# Nanobody design against a pentatricopeptide repeat protein

The target is a pentatricopeptide repeat-containing protein from Mesangiospermae.

Target sequence: MCSNWALEQGRWIHGFIEENNIRIYTVIGTTLVDMHAKCGCIDKSLGIFRRVEDGDTALWTTIVCGLAMNEQTNKALELFSEMLTVAVKPDDITLVGVLSACNHGGLVEEGRMYFHSMKKVYGIEPKI

Starting nanobody, numbered sequentially rather than by an antibody scheme: EVQLVESGGGLVQAGGSLRLSCVASGITVDRRAFAWYRQPPGNERDWVATIVRAETGYADSVKGRFTVSRDNAKNTLYLQMNSLEPEDTATYYCWDLLKRIWGQGTLVTVSS

Structure prediction before any mutation:
Amino acid sequence: MCSNWALEQGRWIHGFIEENNIRIYTVIGTTLVDMHAKCGCIDKSLGIFRRVEDGDTALWTTIVCGLAMNEQTNKALELFSEMLTVAVKPDDITLVGVLSACNHGGLVEEGRMYFHSMKKVYGIEPKI
Amino acid sequence: EVQLVESGGGLVQAGGSLRLSCVASGITVDRRAFAWYRQPPGNERDWVATIVRAETGYADSVKGRFTVSRDNAKNTLYLQMNSLEPEDTATYYCWDLLKRIWGQGTLVTVSS
Repeated sequence: MCSNWALEQGRWIHGFIEENNIRIYTVIGTTLVDMHAKCGCIDKSLGIFRRVEDGDTALWTTIVCGLAMNEQTNKALELFSEMLTVAVKPDDITLVGVLSACNHGGLVEEGRMYFHSMKKVYGIEPKI
Repeated sequence: EVQLVESGGGLVQAGGSLRLSCVASGITVDRRAFAWYRQPPGNERDWVATIVRAETGYADSVKGRFTVSRDNAKNTLYLQMNSLEPEDTATYYCWDLLKRIWGQGTLVTVSS
């Protein structure tokens, strides 16, 4: 659960960027996505995610895990599939997020499908 | 609107080969994540193979015998199945990971 202090810091940083028309770089964007997701502000997390150019595995993993944490199962799976389409390789943390989203959404068969296939394609062993 | 249609199944003798096709409409197969699954009679669907852009993965039971590929010009995915065994008898499905949709399936029967 996000503290009021952490949420206020995230809002200040986000507002500063917007007021000063500063491009969001991957490191700053990932931090803001994570902070907002942990505070339950998933729509803000998504907004920041969409503005980051050339997102890496860490950014994609953070938004997928954030969506899973906020019980946005369908959106988490949608973003995971997009991640694969744009050639950003998932890692073990990514798959933990995907499996978490599947568990929350009652998608047991789909979770099993992702686990088996991604393990073989990328050599990933998620720790659940 | 998005559809996947499998074809190429049939009866084949053990040791034989078949090539299954999965024709996509409403989406492109280029660079997308697709998987082949199979459902043996009276059993659950089992993962067979996945292709994500240029990366591929195979179930241990088919590795070295099956090859997944795509033909962007025909908007089609293929599953080349060689050295078929009776245990490969199943209905084969293709699955689009992005839209999370299945095809209707094509039956492969491998006789002794």

All structures and changes in binding described here come from computation, not from experiment.

## The loops facing target L84 and E110

Step 1 applies R32N+V52L to the starting nanobody, which serves as the reference (the best design so far), and predicted affinity decreases. In the reference, R32 of CDR1 only grazes target T85, while V52 of CDR2 packs against target L84. Leucine is longer than valine and may fit that spot poorly, but the variant has no reliable model, and the two edits cannot be judged separately.

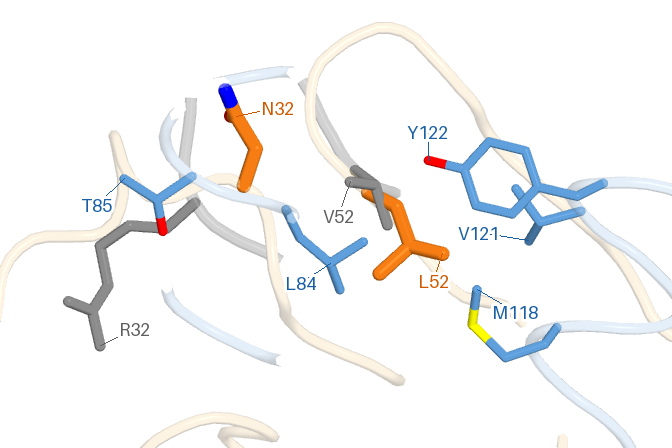
R32N+V52L near target L84, T85 and V121, with old side chains in gray, new ones in orange and target residues in blue. Throughout, dashed lines are the polar contacts of just the one model drawn; the text follows the consensus of the predictions, so the two can differ.

Step 2, V52L+R100K, is also predicted to bind worse. R100 in CDR3 hydrogen-bonds to target N74, lies against L77 and E110, and forms a salt bridge with E110. Lysine keeps the charge but lacks the flat guanidinium group, which can serve several partners at once. The variant's placement is uncertain, and V52L may again contribute.

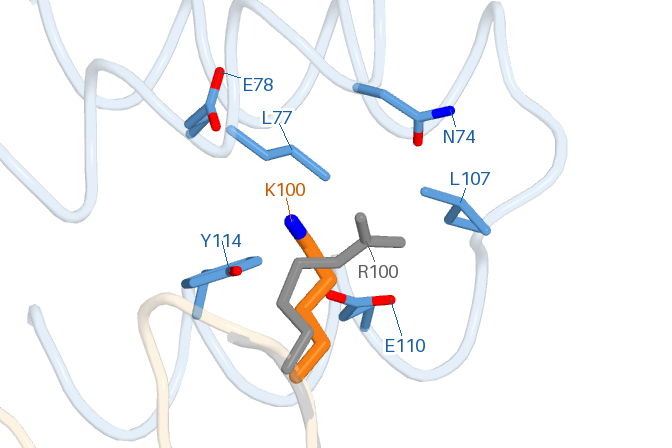
R100K, laid onto the reference pose, near target N74, L77 and E110.

The T56I+R100I pair of step 3 is predicted to be deleterious. Binder T56, in CDR2, has only marginal contact with target K120 and V121. Isoleucine at 100 can supply neither the hydrogen bond nor the salt bridge, which makes it the likelier cause, although no dependable structure confirms this.

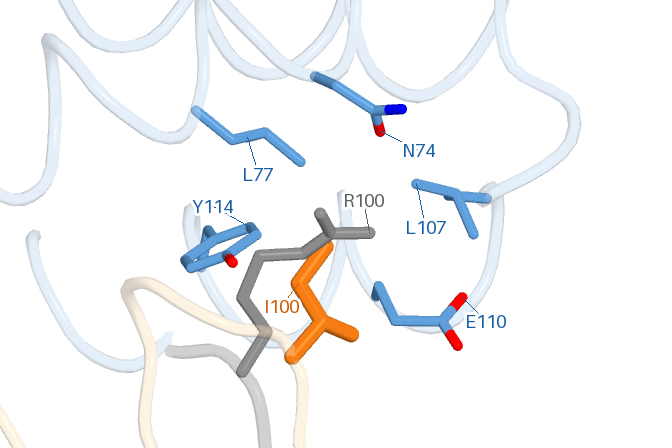
R100I beside target N74, L77 and E110.

In step 4, W95L+R100K lowers predicted affinity. The broad ring of W95, in CDR3, rests on target E110 and Y114, and leucine would cover less of that surface. Both edits thus alter contacts around E110, and the resulting complex is too uncertain to show which matters more.

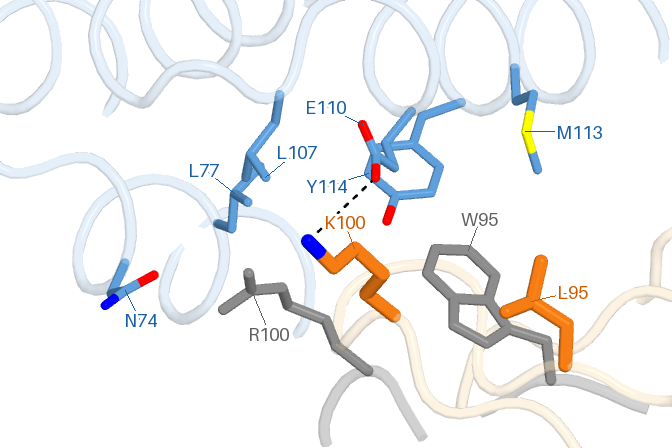
W95L+R100K near target N74, E110, M113 and Y114.

Step 5 makes the single edit A33R in CDR1 and is predicted to be damaging. The alanine just reaches target L84. A long, charged side chain probably finds too little room next to this hydrophobic residue, though the variant cannot be placed with confidence.

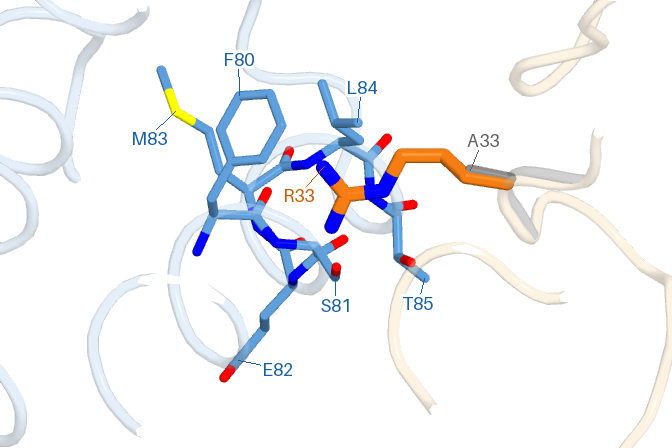
A33R, overlaid on the reference pose, near target S81, L84 and T85.

With R32Q+R100L in step 6, predicted affinity again decreases. Glutamine removes a charge from the binder's fringe near target T85. Leucine at 100 might still lie against target L77 but has nothing to offer N74 or E110. No trustworthy pose emerges, and since R100 has so far been changed only alongside other edits, its importance remains an inference.

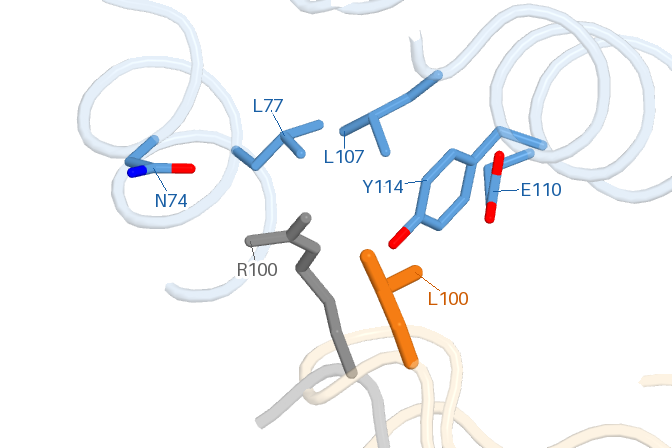
R100L among target N74, L77 and E110.

## The surface from target Y114 to V121

Step 7 introduces L97A in CDR3, which is predicted to bind worse. L97 packs its side chain against target Y114 and hydrogen-bonds through its backbone to target S81. Alanine could keep a backbone bond, so the loss of hydrophobic bulk is the more plausible explanation, although the binding mode is unresolved.

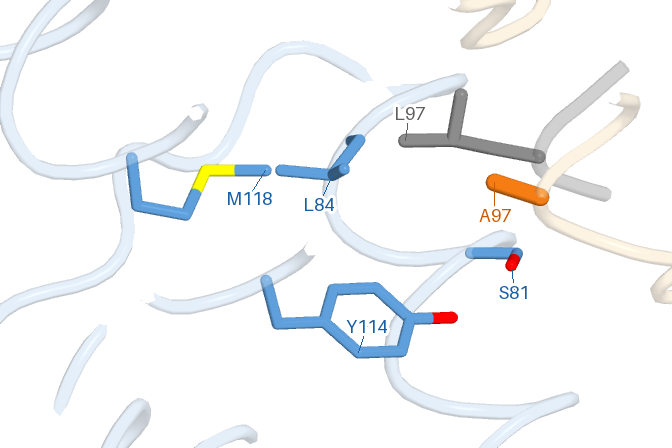
L97A facing target S81, L84, Y114 and M118.

W95R, tested alone in step 8, is predicted to be deleterious. An arginine might in principle pair with target E110, but it gives up the ring that covers both E110 and Y114, and no convincing complex is found. Together with step 4, this suggests that the binder needs a broad aromatic surface here.

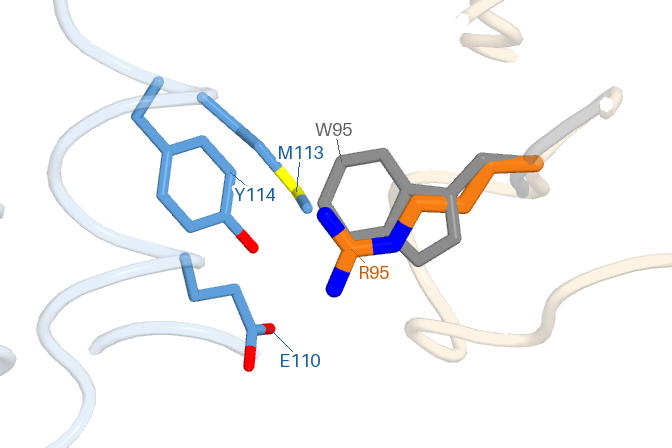
W95R, superimposed on the reference pose, beside target E110, M113 and Y114.

Step 9 makes the CDR2 edit G57R, and predicted affinity falls. The glycine sits at the limit of contact with target K120 and V121. Arginine would add bulk and bring a positive charge close to that lysine, and either could be unfavorable. The model is too uncertain to distinguish them.

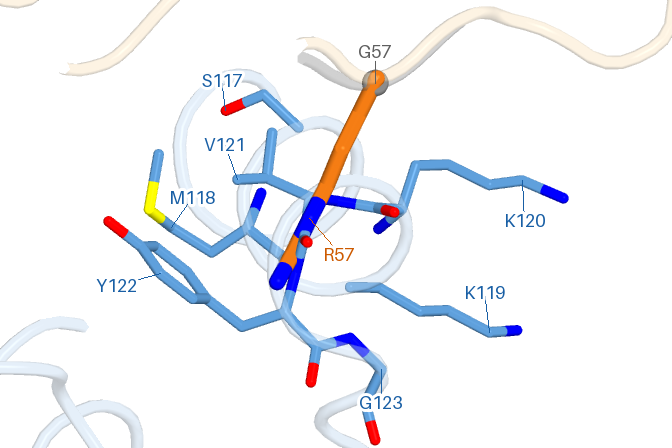
G57R, placed on the reference pose, near target K120, V121 and Y122.

In step 10, Y58S+L97A is predicted to be damaging and yields no well-defined complex. Y58 of CDR2 only brushes target K120, whereas L97A shortens the side chain that meets target Y114. Because L97A already lowers predicted affinity by itself, little can be learned about the serine.

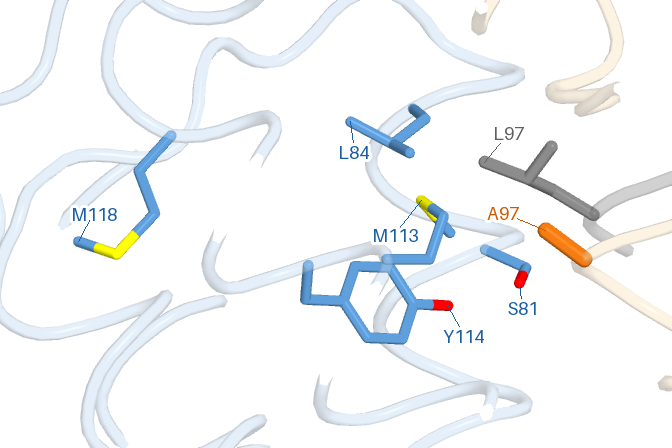
L97A near target L84, M113, Y114 and M118.

Step 11 makes the edit L97F, and predicted affinity increases greatly. Where leucine packs on target Y114, phenylalanine also reaches M113 and M118. The binder's backbone hydrogen bond to target S81 is now made by the neighboring L98. An aromatic ring suits a patch of tyrosine and methionines, and the order of alanine, leucine and phenylalanine suggests that filling this patch more completely is what helps. This variant becomes the reference.

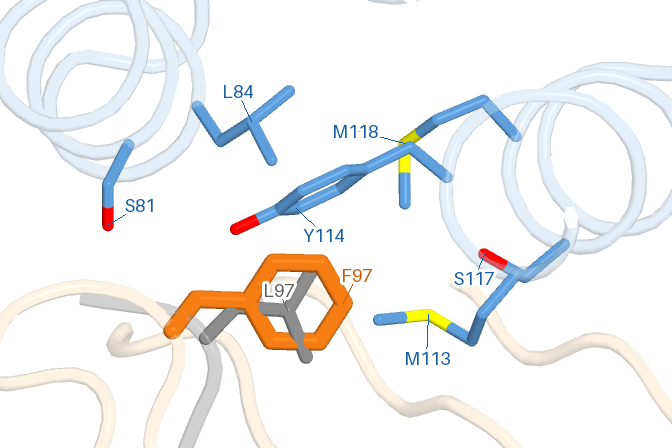
L97F against target M113, Y114 and M118.

## Around target S81, T85 and S117

Step 12 adds A33P+L98K and is predicted to be beneficial. Proline at 33 packs against target L84 and T85, where alanine scarcely meets L84. Its compact ring may fill the gap while stiffening CDR1. In CDR3, lysine at 98 stays against target S81 but loses the leucine's contact with E78 and its backbone bond to S81.

Elsewhere, binder F97 gains contact with target L84, and framework E44 forms a salt bridge with target R112. The local contacts point toward the proline, but neither edit is tested alone against the preceding design. Both are carried forward with L97F as the new reference.

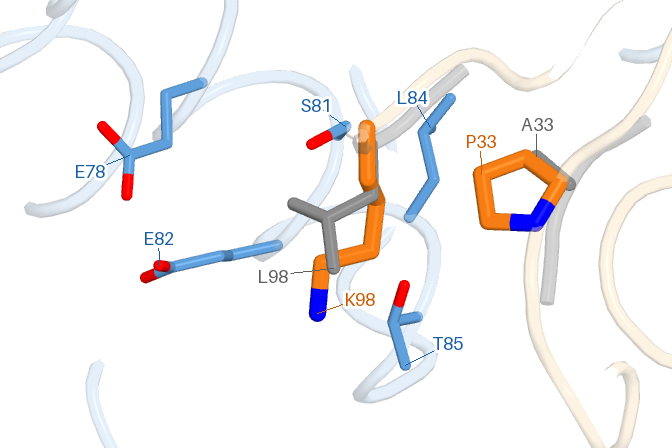
A33P+L98K near target E78, S81, L84 and T85.

P33G, in step 13, is predicted to bind worse than this reference. Glycine loses the packing on target L84 and keeps only a faint contact with T85. Binder E55 gains contact with target V121, but the E44 salt bridge and the packing of W95 on target M113 disappear. With step 5, this suggests that position 33 needs enough side chain to meet the target without crowding it, so the proline stays.

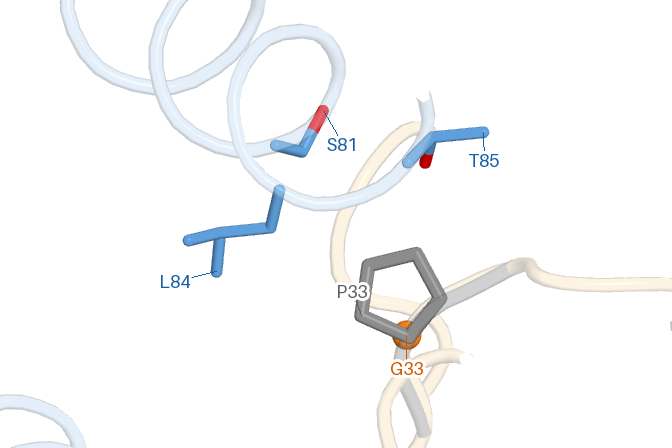
P33G beside target S81, L84 and T85.

Step 14 tests A35L at the end of CDR1, and predicted affinity decreases. Alanine lies just within reach of target M113, and leucine merely skims S117. New contacts do appear: binder V52 meets target M118, F97 meets F80, and W95 hydrogen-bonds to Y114. However, binder W47 and T50 both lose their hydrogen bonds to target S117, and the E44 salt bridge breaks. The larger side chain seems to shift the interface at the expense of its polar contacts.

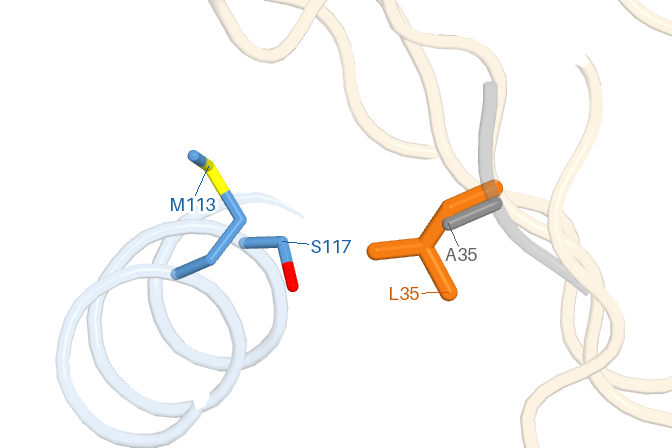
A35L near target M113 and S117.

## The rim and center of the interface

In step 15, R100K alone is predicted to be severely damaging. The reference arginine still links target N74, L77 and E110, whereas the lysine variant has no credible bound arrangement. This step isolates the position and shows that positive charge is not sufficient. The reach and hydrogen-bonding geometry of arginine are probably required, which also fits the earlier variants carrying lysine, isoleucine or leucine.

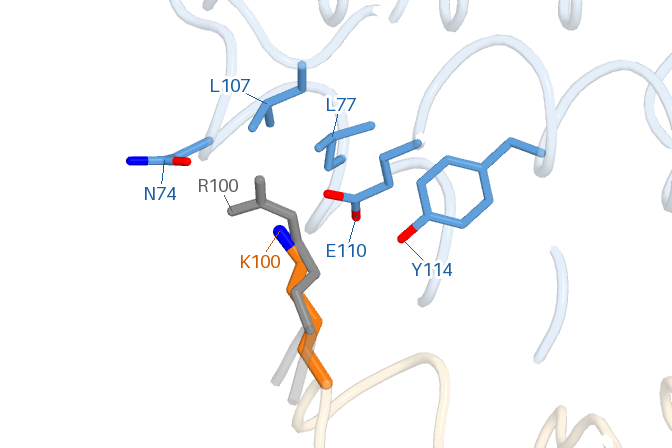
R100K near target N74, L77 and E110.

Step 16, R31N+G57A, is predicted to bind much worse. Position 31 in CDR1 grazes target T85 both before and after, while alanine at 57 now packs against target K120 and V121. Binder F97 and W102 gain contacts with target M118 and M113, respectively, but W47 loses its packing on M113 and its hydrogen bond to S117. Binder E44 also leaves target R112 and approaches the like-charged E109.

As in step 9, a side chain at 57 may hinder close approach or disturb a backbone shape that needs glycine. R31N also removes a charge, however, and could share responsibility.

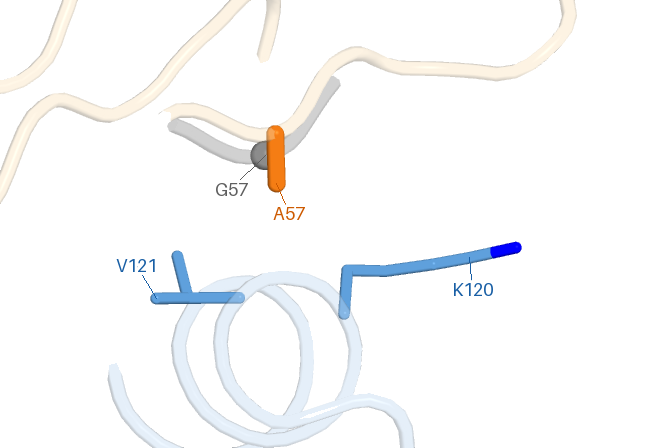
G57A against target K120 and V121.

With R53Y+F97L in step 17, predicted affinity drops sharply. In CDR2, tyrosine keeps the arginine's packing on target A87 but loses its hydrogen bond to the backbone of T85. Leucine at 97 retains target Y114 and gives up L84 and M113. The E44 salt bridge and the contact of binder W47 with target M113 also vanish. Reversing step 11 plausibly explains much of the decline, so the cost of R53Y itself is unknown.

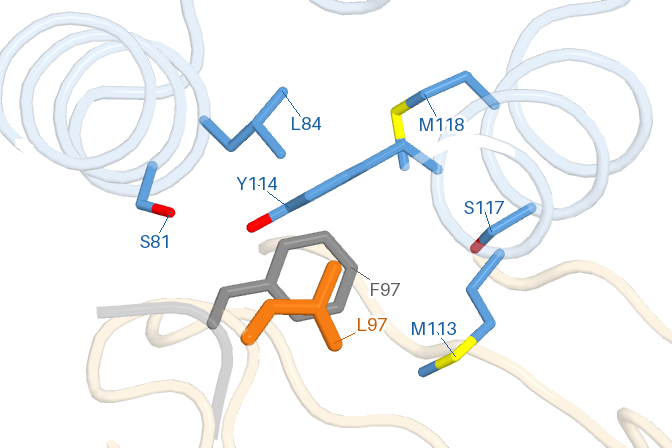
F97L near target L84, M113 and Y114.

## What the target asks of a binder

The best design is that of step 12, carrying A33P+L97F+L98K. Its interface is modelled with confidence, and it is predicted to bind far better than the starting nanobody.

Final sequence: EVQLVESGGGLVQAGGSLRLSCVASGITVDRRPFAWYRQPPGNERDWVATIVRAETGYADSVKGRFTVSRDNAKNTLYLQMNSLEPEDTATYYCWDFKKRIWGQGTLVTVSS

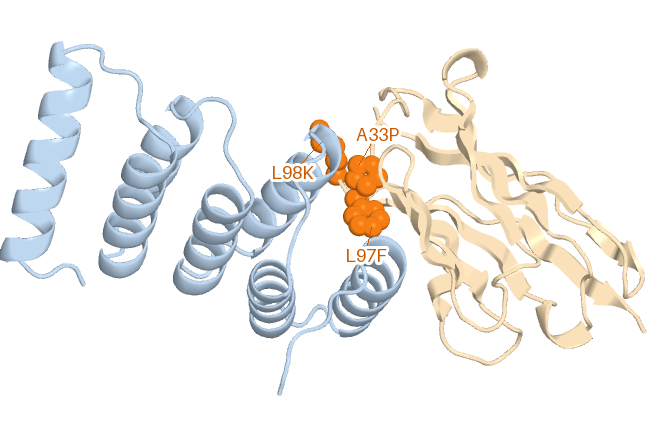
The final complex, with the target in pale blue, the binder in pale orange and the side chains that differ from the start as orange spheres.

The predictions favor a binder that fills the hydrophobic patch of target L84, M113 and Y114 with a large aromatic side chain, here F97. Beside it, they favor tryptophan at 95, against target E110 and M113, and arginine at 100, joining target N74, L77 and E110. At 33, a compact proline against target L84 and T85 is preferred to glycine. Lysine at 98 is part of the best design, but its own contribution is unresolved.

The modelled interface also relies on contacts whose individual worth is not isolated. Binder W47 and T50 hydrogen-bond to target S117, Y37 and V52 pack on M113 and L84, and R53 bonds to the backbone of T85. Binder E44 and D60 form salt bridges with target R112 and K120.

The predictions argue against shrinking residue 97, replacing W95 with arginine, or exchanging R100 even for lysine. They also disfavor arginine at 33, leucine at 35 and arginine at 57, where a small residue next to the target does not appear to leave room for a large one.